The target is subunit C of formylmethanofuran dehydrogenase from Gammaproteobacteria, possibly a single domain of it. The site is a strand near the end of its chain, with the flanking loops.

Target sequence: MSALTFSAKHETAQRVDMSPLVCQLLKELSLADIAAIELQNGKRKIRVDELFDISGEDSQDIIINNSYAKLDFIGKELASGRMTVQGEAGAYFGMG

Starting minibinder: GFTVPGKFTDEEKGKVKELIIITKSKRRAKEYAVQLVEFNIEDDEIRRETLERVRRIFSDPNLKIEKLRVRVPPNYIIEIPVVRN

Predicted starting complex, target first:
Amino acid sequence: MSALTFSAKHETAQRVDMSPLVCQLLKELSLADIAAIELQNGKRKIRVDELFDISGEDSQDIIINNSYAKLDFIGKELASGRMTVQGEAGAYFGMG
Amino acid sequence: GFTVPGKFTDEEKGKVKELIIITKSKRRAKEYAVQLVEFNIEDDEIRRETLERVRRIFSDPNLKIEKLRVRVPPNYIIEIPVVRN
């Protein structure tokens, strides 16, 4: 089963709250449900599929590719599984 | 790599979670490591000892880091590969 992978398509000017994209919260969600998740981006919301190309299926093994320093709260309260960030992370990386 | 020693109950050994970051920035790697230790190690003595080890590792002027791998199980494990840039 391949890792659930979020590959950033571009960098945003405003910070993005990545806290919804954590293993336990994505468990049992379909790819369509995950793609439609809205993340806080400054004063606005932005869909996951606008920010990331999404591939793979295993929500307990998450990879974030092309990550950058505006992606805040990556791994917040991670309770199970594995998250791998390739690149940089914003504020509150791994806050638990 | 760098592994944080910790106290593990039998129950904790069965509950492993991992948070890994692969960065090319030595400065950012230290920041991630310190932050993860501070946020995730509950035992004050182990947290303080681990912070001292992290700071000692990153104070080496010859240290070159290609990537930093940090694992965040119930009992936190930090892996910091020492590589040339």

The binder's second strand pairs with target strand R82–Q86, and its first helix lies against target loop A89–M95. All structures and binding changes here are computed, not measured. Every edit is to the binder, and target residues are labelled as such.

## Mutant 1

Q: V16 grazes target G81, I22 pairs with the target strand and packs against its Q86, and I65 has no steady contact. What consequence do V16→T, I22→M and I65→R have for binding?

A: Predicted binding becomes stronger, and all three enter the running best. M22 keeps the same contacts, T16 only brushes the target and R65 stays clear, so the contacts leave the gain unexplained.

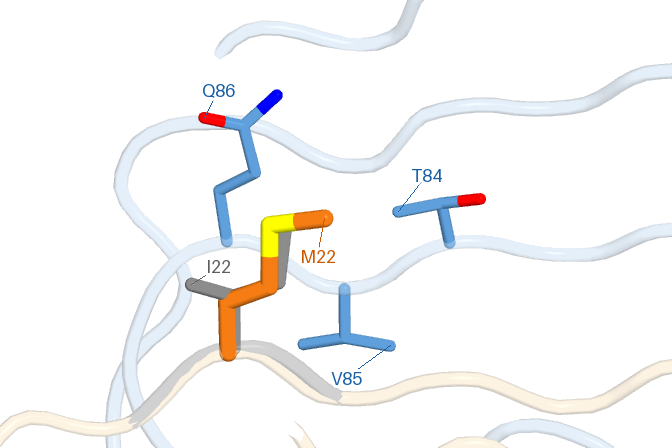
I22→M beside target T84, V85 and Q86, with the old side chain gray, the new orange and the target blue. These views use one predicted model apiece and draw its polar contacts as dashes; the discussion ignores those that don't recur across predictions.

## Mutant 2

Q: E18 forms a salt bridge with target R82, L19 packs against target G75, M83 and F93, and helix residue L36 meets that F93. Are E18→L, L19→N and L36→F predicted to strengthen or weaken binding?

A: They are predicted to weaken it greatly, leaving no reliable pose. Losing a charge pair and putting a polar amide among hydrophobic groups may both contribute.

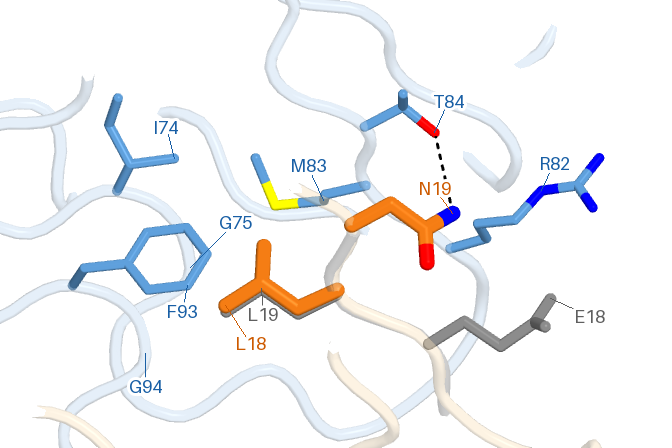
E18→L and L19→N with target R82, M83 and F93.

## Mutant 3

Q: P5 has no steady contact, M22 rests on target Q86, and helix residue Q35 hydrogen-bonds to target F93's backbone. Are P5→S, M22→F and Q35→Y likely to harm binding?

A: No, they are likely neutral, and the running best stays. F22 also reaches target T84, while Y35 trades its hydrogen bond for packing on target A91–F93. Gains and losses may cancel.

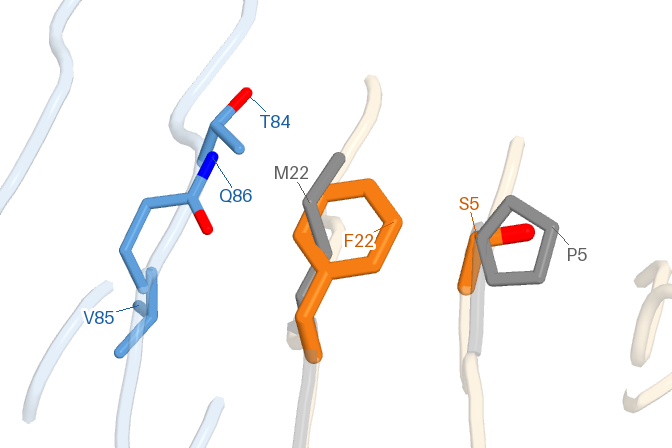
M22→F and P5→S, with target T84–Q86.

## Mutant 4

Q: E18 pairs with target R82, while T23 hydrogen-bonds to target E88 and helix residue R28 forms a salt bridge with it. What do E18→R, T23→N and R28→W do to binding?

A: Predicted binding becomes far weaker, and the binder cannot be placed confidently. A likely reason is that neither salt bridge can form, and R18 would face a like charge.

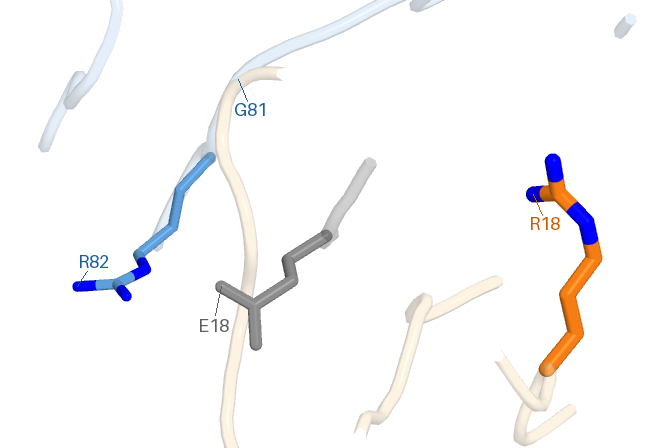
E18→R laid onto the earlier pose, near target G81 and R82.

## Mutant 5

Q: K17 hydrogen-bonds to target L78's backbone, I20 packs against target R82 and T84, and helix residue F39 covers target Y92–M95. Should K17→L, I20→T and F39→Q strengthen or weaken binding?

A: They are predicted to weaken it sharply. L17 still packs but loses the hydrogen bond, T20 no longer reaches target R82, and Q39 keeps only target M95. Reduced hydrophobic coverage may be part of the cost.

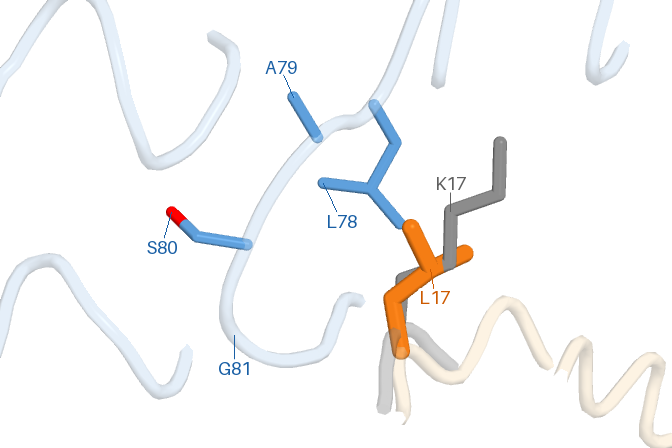
K17→L beside target L78–G81.

## Mutant 6

Q: Q35 and N40 hydrogen-bond to the backbones of target F93 and G94 respectively, while V83 has no steady contact. Are Q35→L, N40→Q and V83→E likely to be harmful?

A: Yes, likely very harmful, with no dependable pose. Leucine's side chain cannot hydrogen-bond, and glutamate might unsettle the binder's fourth strand, but the causes cannot be separated.

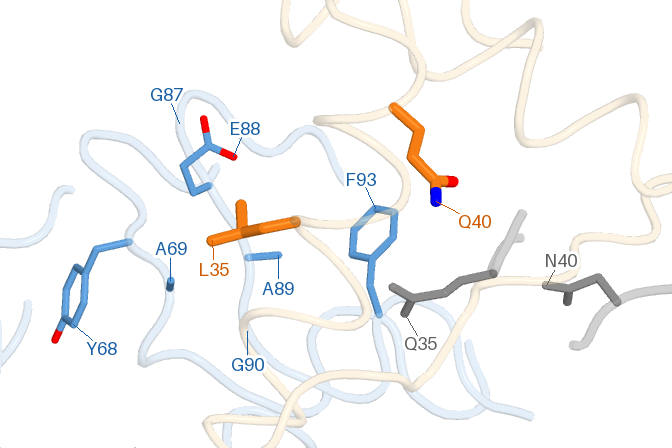
Q35→L and N40→Q laid onto the earlier pose, with target G87–G90 and F93.

## Mutant 7

Q: R28 and helix neighbor Y32 both bond to target E88 and A89, and F39 covers target Y92–M95. How do R28→S, Y32→F and F39→Y affect binding?

A: Predicted binding falls steeply. S28 scarcely reaches target E88, F32 packs but loses both hydrogen bonds, and Y39 retains only target M95. This loop seems to need polar partners as well as packing.

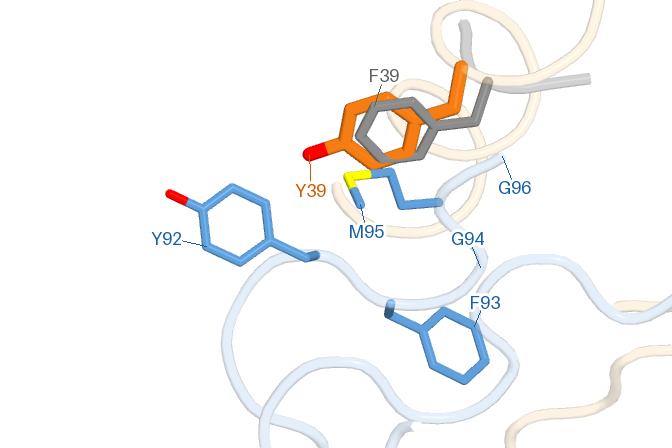
F39→Y beside target Y92–G96.

## Mutant 8

Q: I21 nestles among target V85, E88, A89 and F93, R28 pairs with target E88, and Q35 bonds to target F93. Are I21→Y, R28→H and Q35→M predicted to strengthen or weaken binding?

A: They are predicted to weaken it severely, and the pose becomes uncertain. Tyrosine may crowd isoleucine's niche, while the shorter, mostly uncharged histidine is probably a poor partner for glutamate.

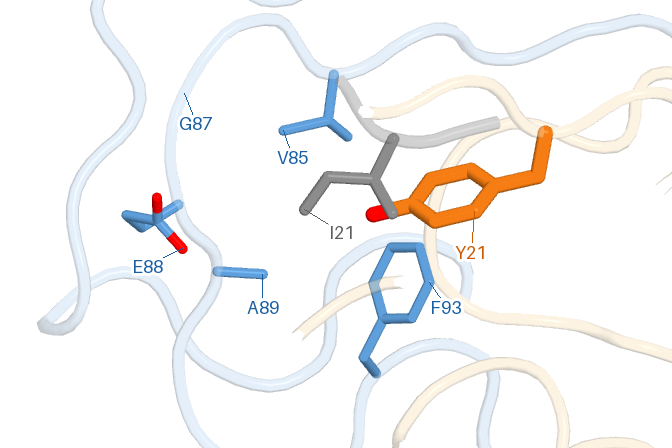
I21→Y laid onto the earlier pose, among target V85, E88, A89 and F93.

## Mutant 9

Q: I20 lies across target R82 and T84, Q35 bonds to target F93, and F39 spans target Y92–M95. Are I20→L, Q35→L and F39→V likely to harm binding?

A: Yes, the predicted harm is large, and no trustworthy pose emerges. Leucine favors strands less than isoleucine does, and valine may be too small to cover the loop.

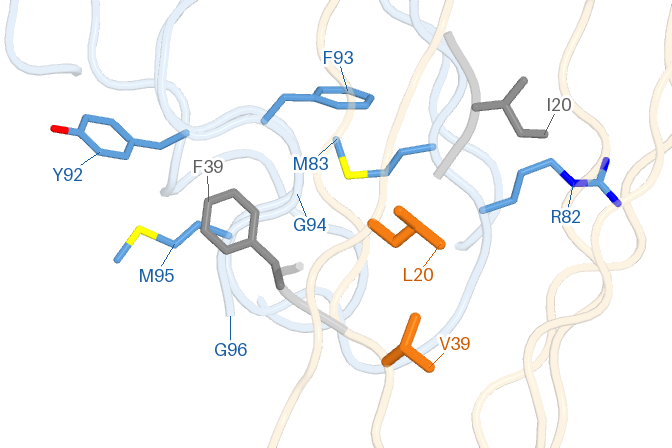
I20→L and F39→V laid onto the earlier pose, with target R82, M83 and Y92–G96.

## Mutant 10

Q: I20 packs against target R82 and T84, Y32 bonds to target E88 and A89, and Q35 to target F93. What follows from I20→T, Y32→T and Q35→D?

A: Predicted binding becomes much weaker. T20 keeps only backbone pairing, T32 touches only target F93, and D35 merely skims the loop. These smaller side chains probably lack the reach.

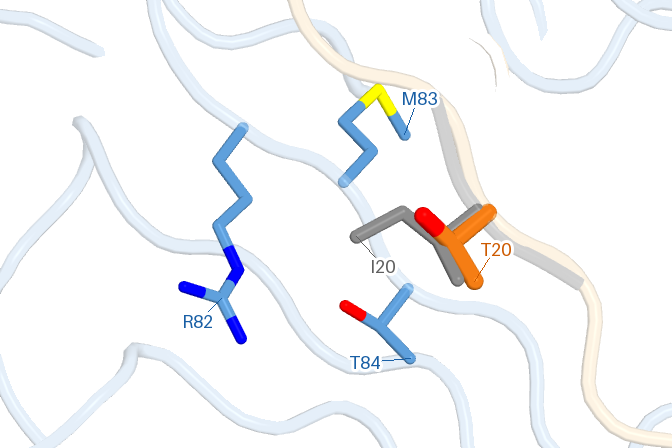
I20→T beside target R82–T84.

## Mutant 11

Q: T23 and R28 both engage target E88, and Q35 bonds to target F93. Should T23→N, R28→Y and Q35→F strengthen or weaken binding?

A: They are predicted to weaken it greatly, with no convincing placement. Mutant 3 accommodates a ring at 35, so suspicion falls more on the edits around target E88.

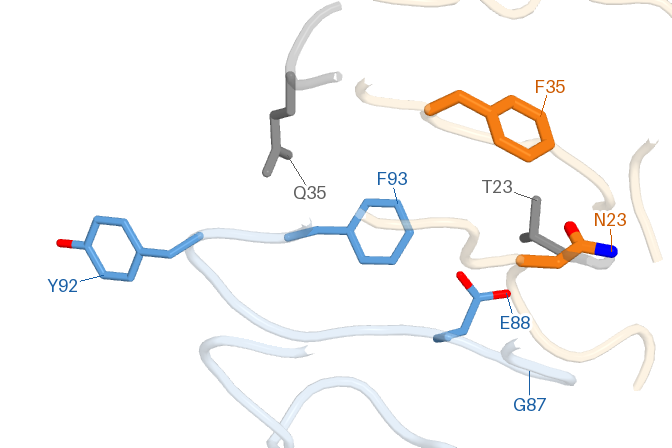
T23→N and Q35→F laid onto the earlier pose, with target G87, E88, Y92 and F93.

## Mutant 12

Q: N40 hydrogen-bonds to target G94's backbone, while K26 in the helix and P81 in the fourth strand have no steady contact. Are K26→R, N40→Q and P81→E likely to be harmful?

A: No, likely highly beneficial, and all three join the running best. Q40 keeps the hydrogen bond, while R26 and E81 stay clear. T16 gains backbone pairing with target G81, and L19 shifts from target G75 to L78. Those shifts also occur in mutant 3, so the contacts do not explain the gain. N40→Q also appears in mutant 6 and cannot be credited alone.

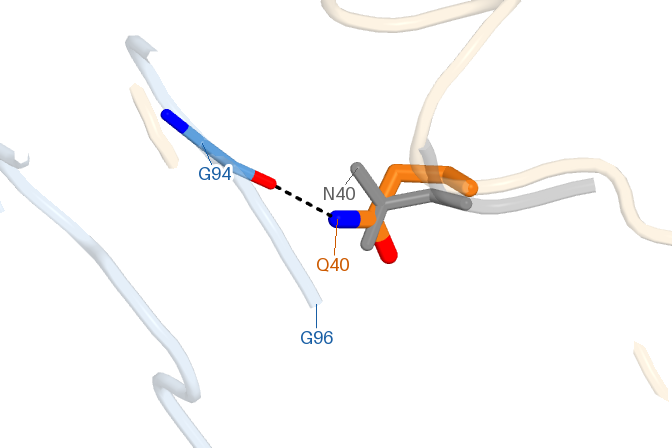
N40→Q beside target G94 and G96.

## Mutant 13

Q: G1 has no steady contact, T16 pairs with target G81, and K17 now bonds to the backbones of target L78 and G96. What do G1→D, T16→S and K17→R do to binding?

A: Predicted binding becomes far weaker. S16 loses its pairing, and R17 loses the bond to target G96. Serine's weaker strand preference and arginine's broader tip may loosen this end of the interface.

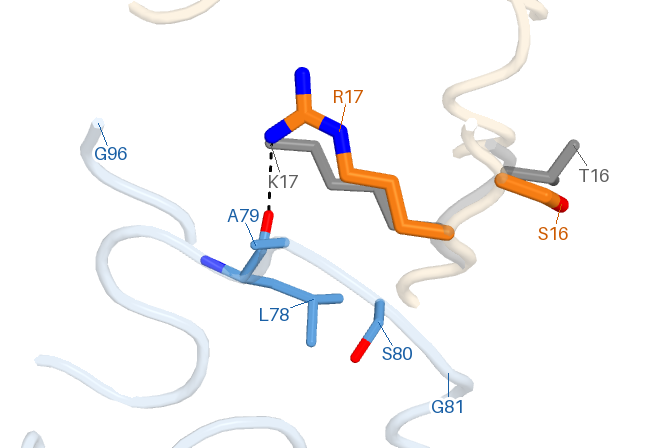
K17→R and T16→S with target L78–G81 and G96.

## Mutant 14

Q: E18 pairs with target R82, Y32 bonds to target E88 and A89, and F39 packs against target Y92, G94 and M95. Are E18→K, Y32→P and F39→Y predicted to strengthen or weaken binding?

A: They are predicted to weaken it drastically, leaving the pose unresolved. Lysine would repel target R82, and proline probably disrupts the helix.

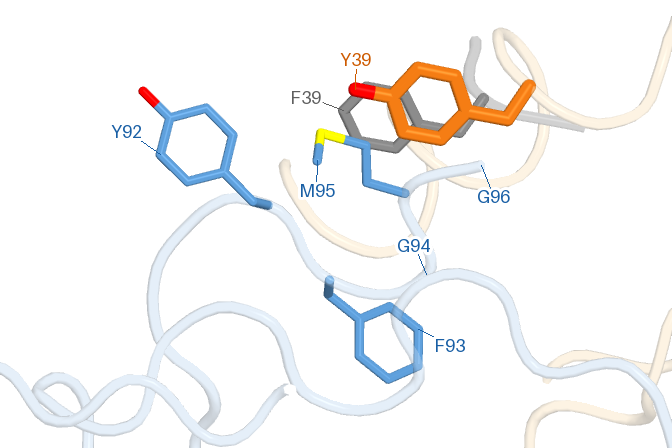
F39→Y near target Y92–G96.

## Mutant 15

Q: T16 pairs with target G81, L19 packs against target L78 and M83, and T23 bonds to target E88. Are T16→S, L19→M and T23→R likely to harm binding?

A: Yes, likely severely, and no firm pose remains. Arginine could in principle pair with glutamate, but may be too long here. With no contacts to inspect, the cause stays open.

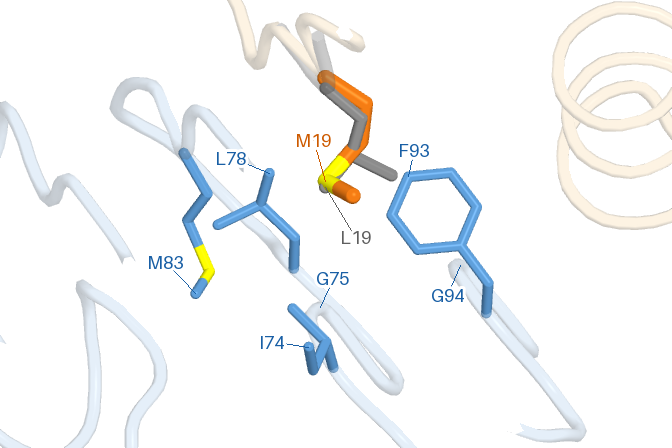
L19→M with target G75, L78, M83 and F93.

## Mutant 16

Q: E18 pairs with target R82, I21 contacts target V85, E88, A89 and F93, and F39 meets target Y92, G94 and M95. What consequence do E18→W, I21→L and F39→M have?

A: Predicted binding becomes weaker, so the running best stays. W18 keeps backbone pairing and packing but loses the salt bridge. L21 touches only target V85 and F93, and M39 only target M95. Hydrophobic character alone seems insufficient without the matching shape.

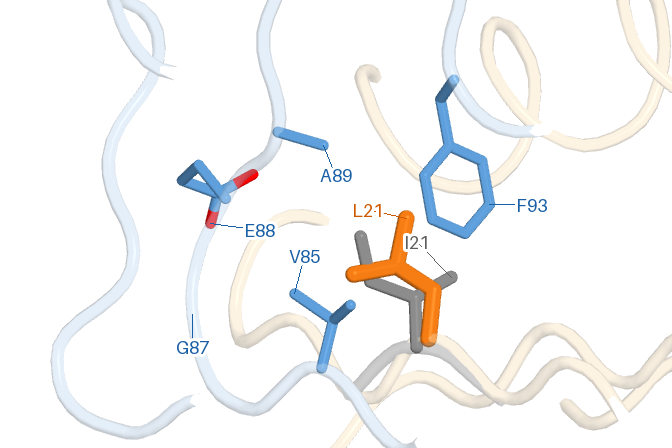
I21→L among target V85, E88, A89 and F93.

## The final design

Mutant 12 is the overall best, with a confidently modelled interface and far stronger predicted binding than the start. It carries V16→T, I22→M, K26→R, N40→Q, I65→R and P81→E.

Final sequence: GFTVPGKFTDEEKGKTKELIIMTKSRRRAKEYAVQLVEFQIEDDEIRRETLERVRRIFSDPNLKREKLRVRVPPNYIIEIEVVRN

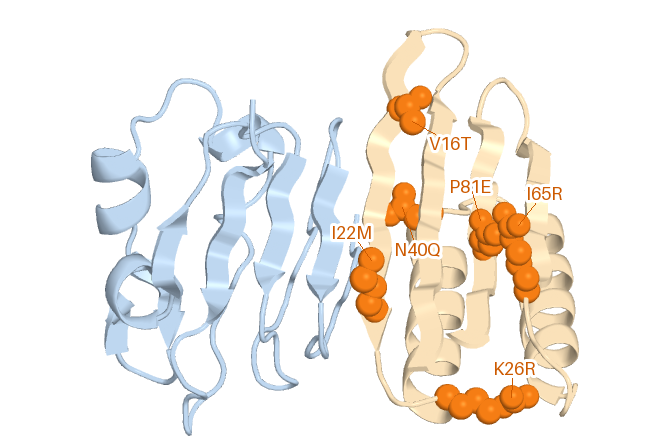
The final complex, with the target pale blue, the binder pale orange and changed side chains as orange spheres.

## What this target wants

Because the edits come in groups, each preference is an inference. The predictions favor a binder strand at 16–22 paired with target G81–G87. Along it, they favor threonine at 16, lysine at 17 for backbone hydrogen bonds, and glutamate at 18 for target R82. Leucine at 19 and isoleucines at 20 and 21 supply close hydrophobic packing, while 22 accepts several large hydrophobic residues.

They also favor surrounding target E88 with T23's hydroxyl, R28's positive charge and Y32's hydroxyl. Along the helix, L36 packs on target F93, F39's ring covers the loop, and amides at 35 and 40 bond to its backbone, although tyrosine appears tolerated at 35.

The predictions argue against positive charge at 18, proline in the helix, shortened side chains at 28, 32 or 39, and removing polar partners from target E88. Even conservative swaps, such as T16→S, I21→L and F39→Y, appear only in mutants with weaker predicted binding.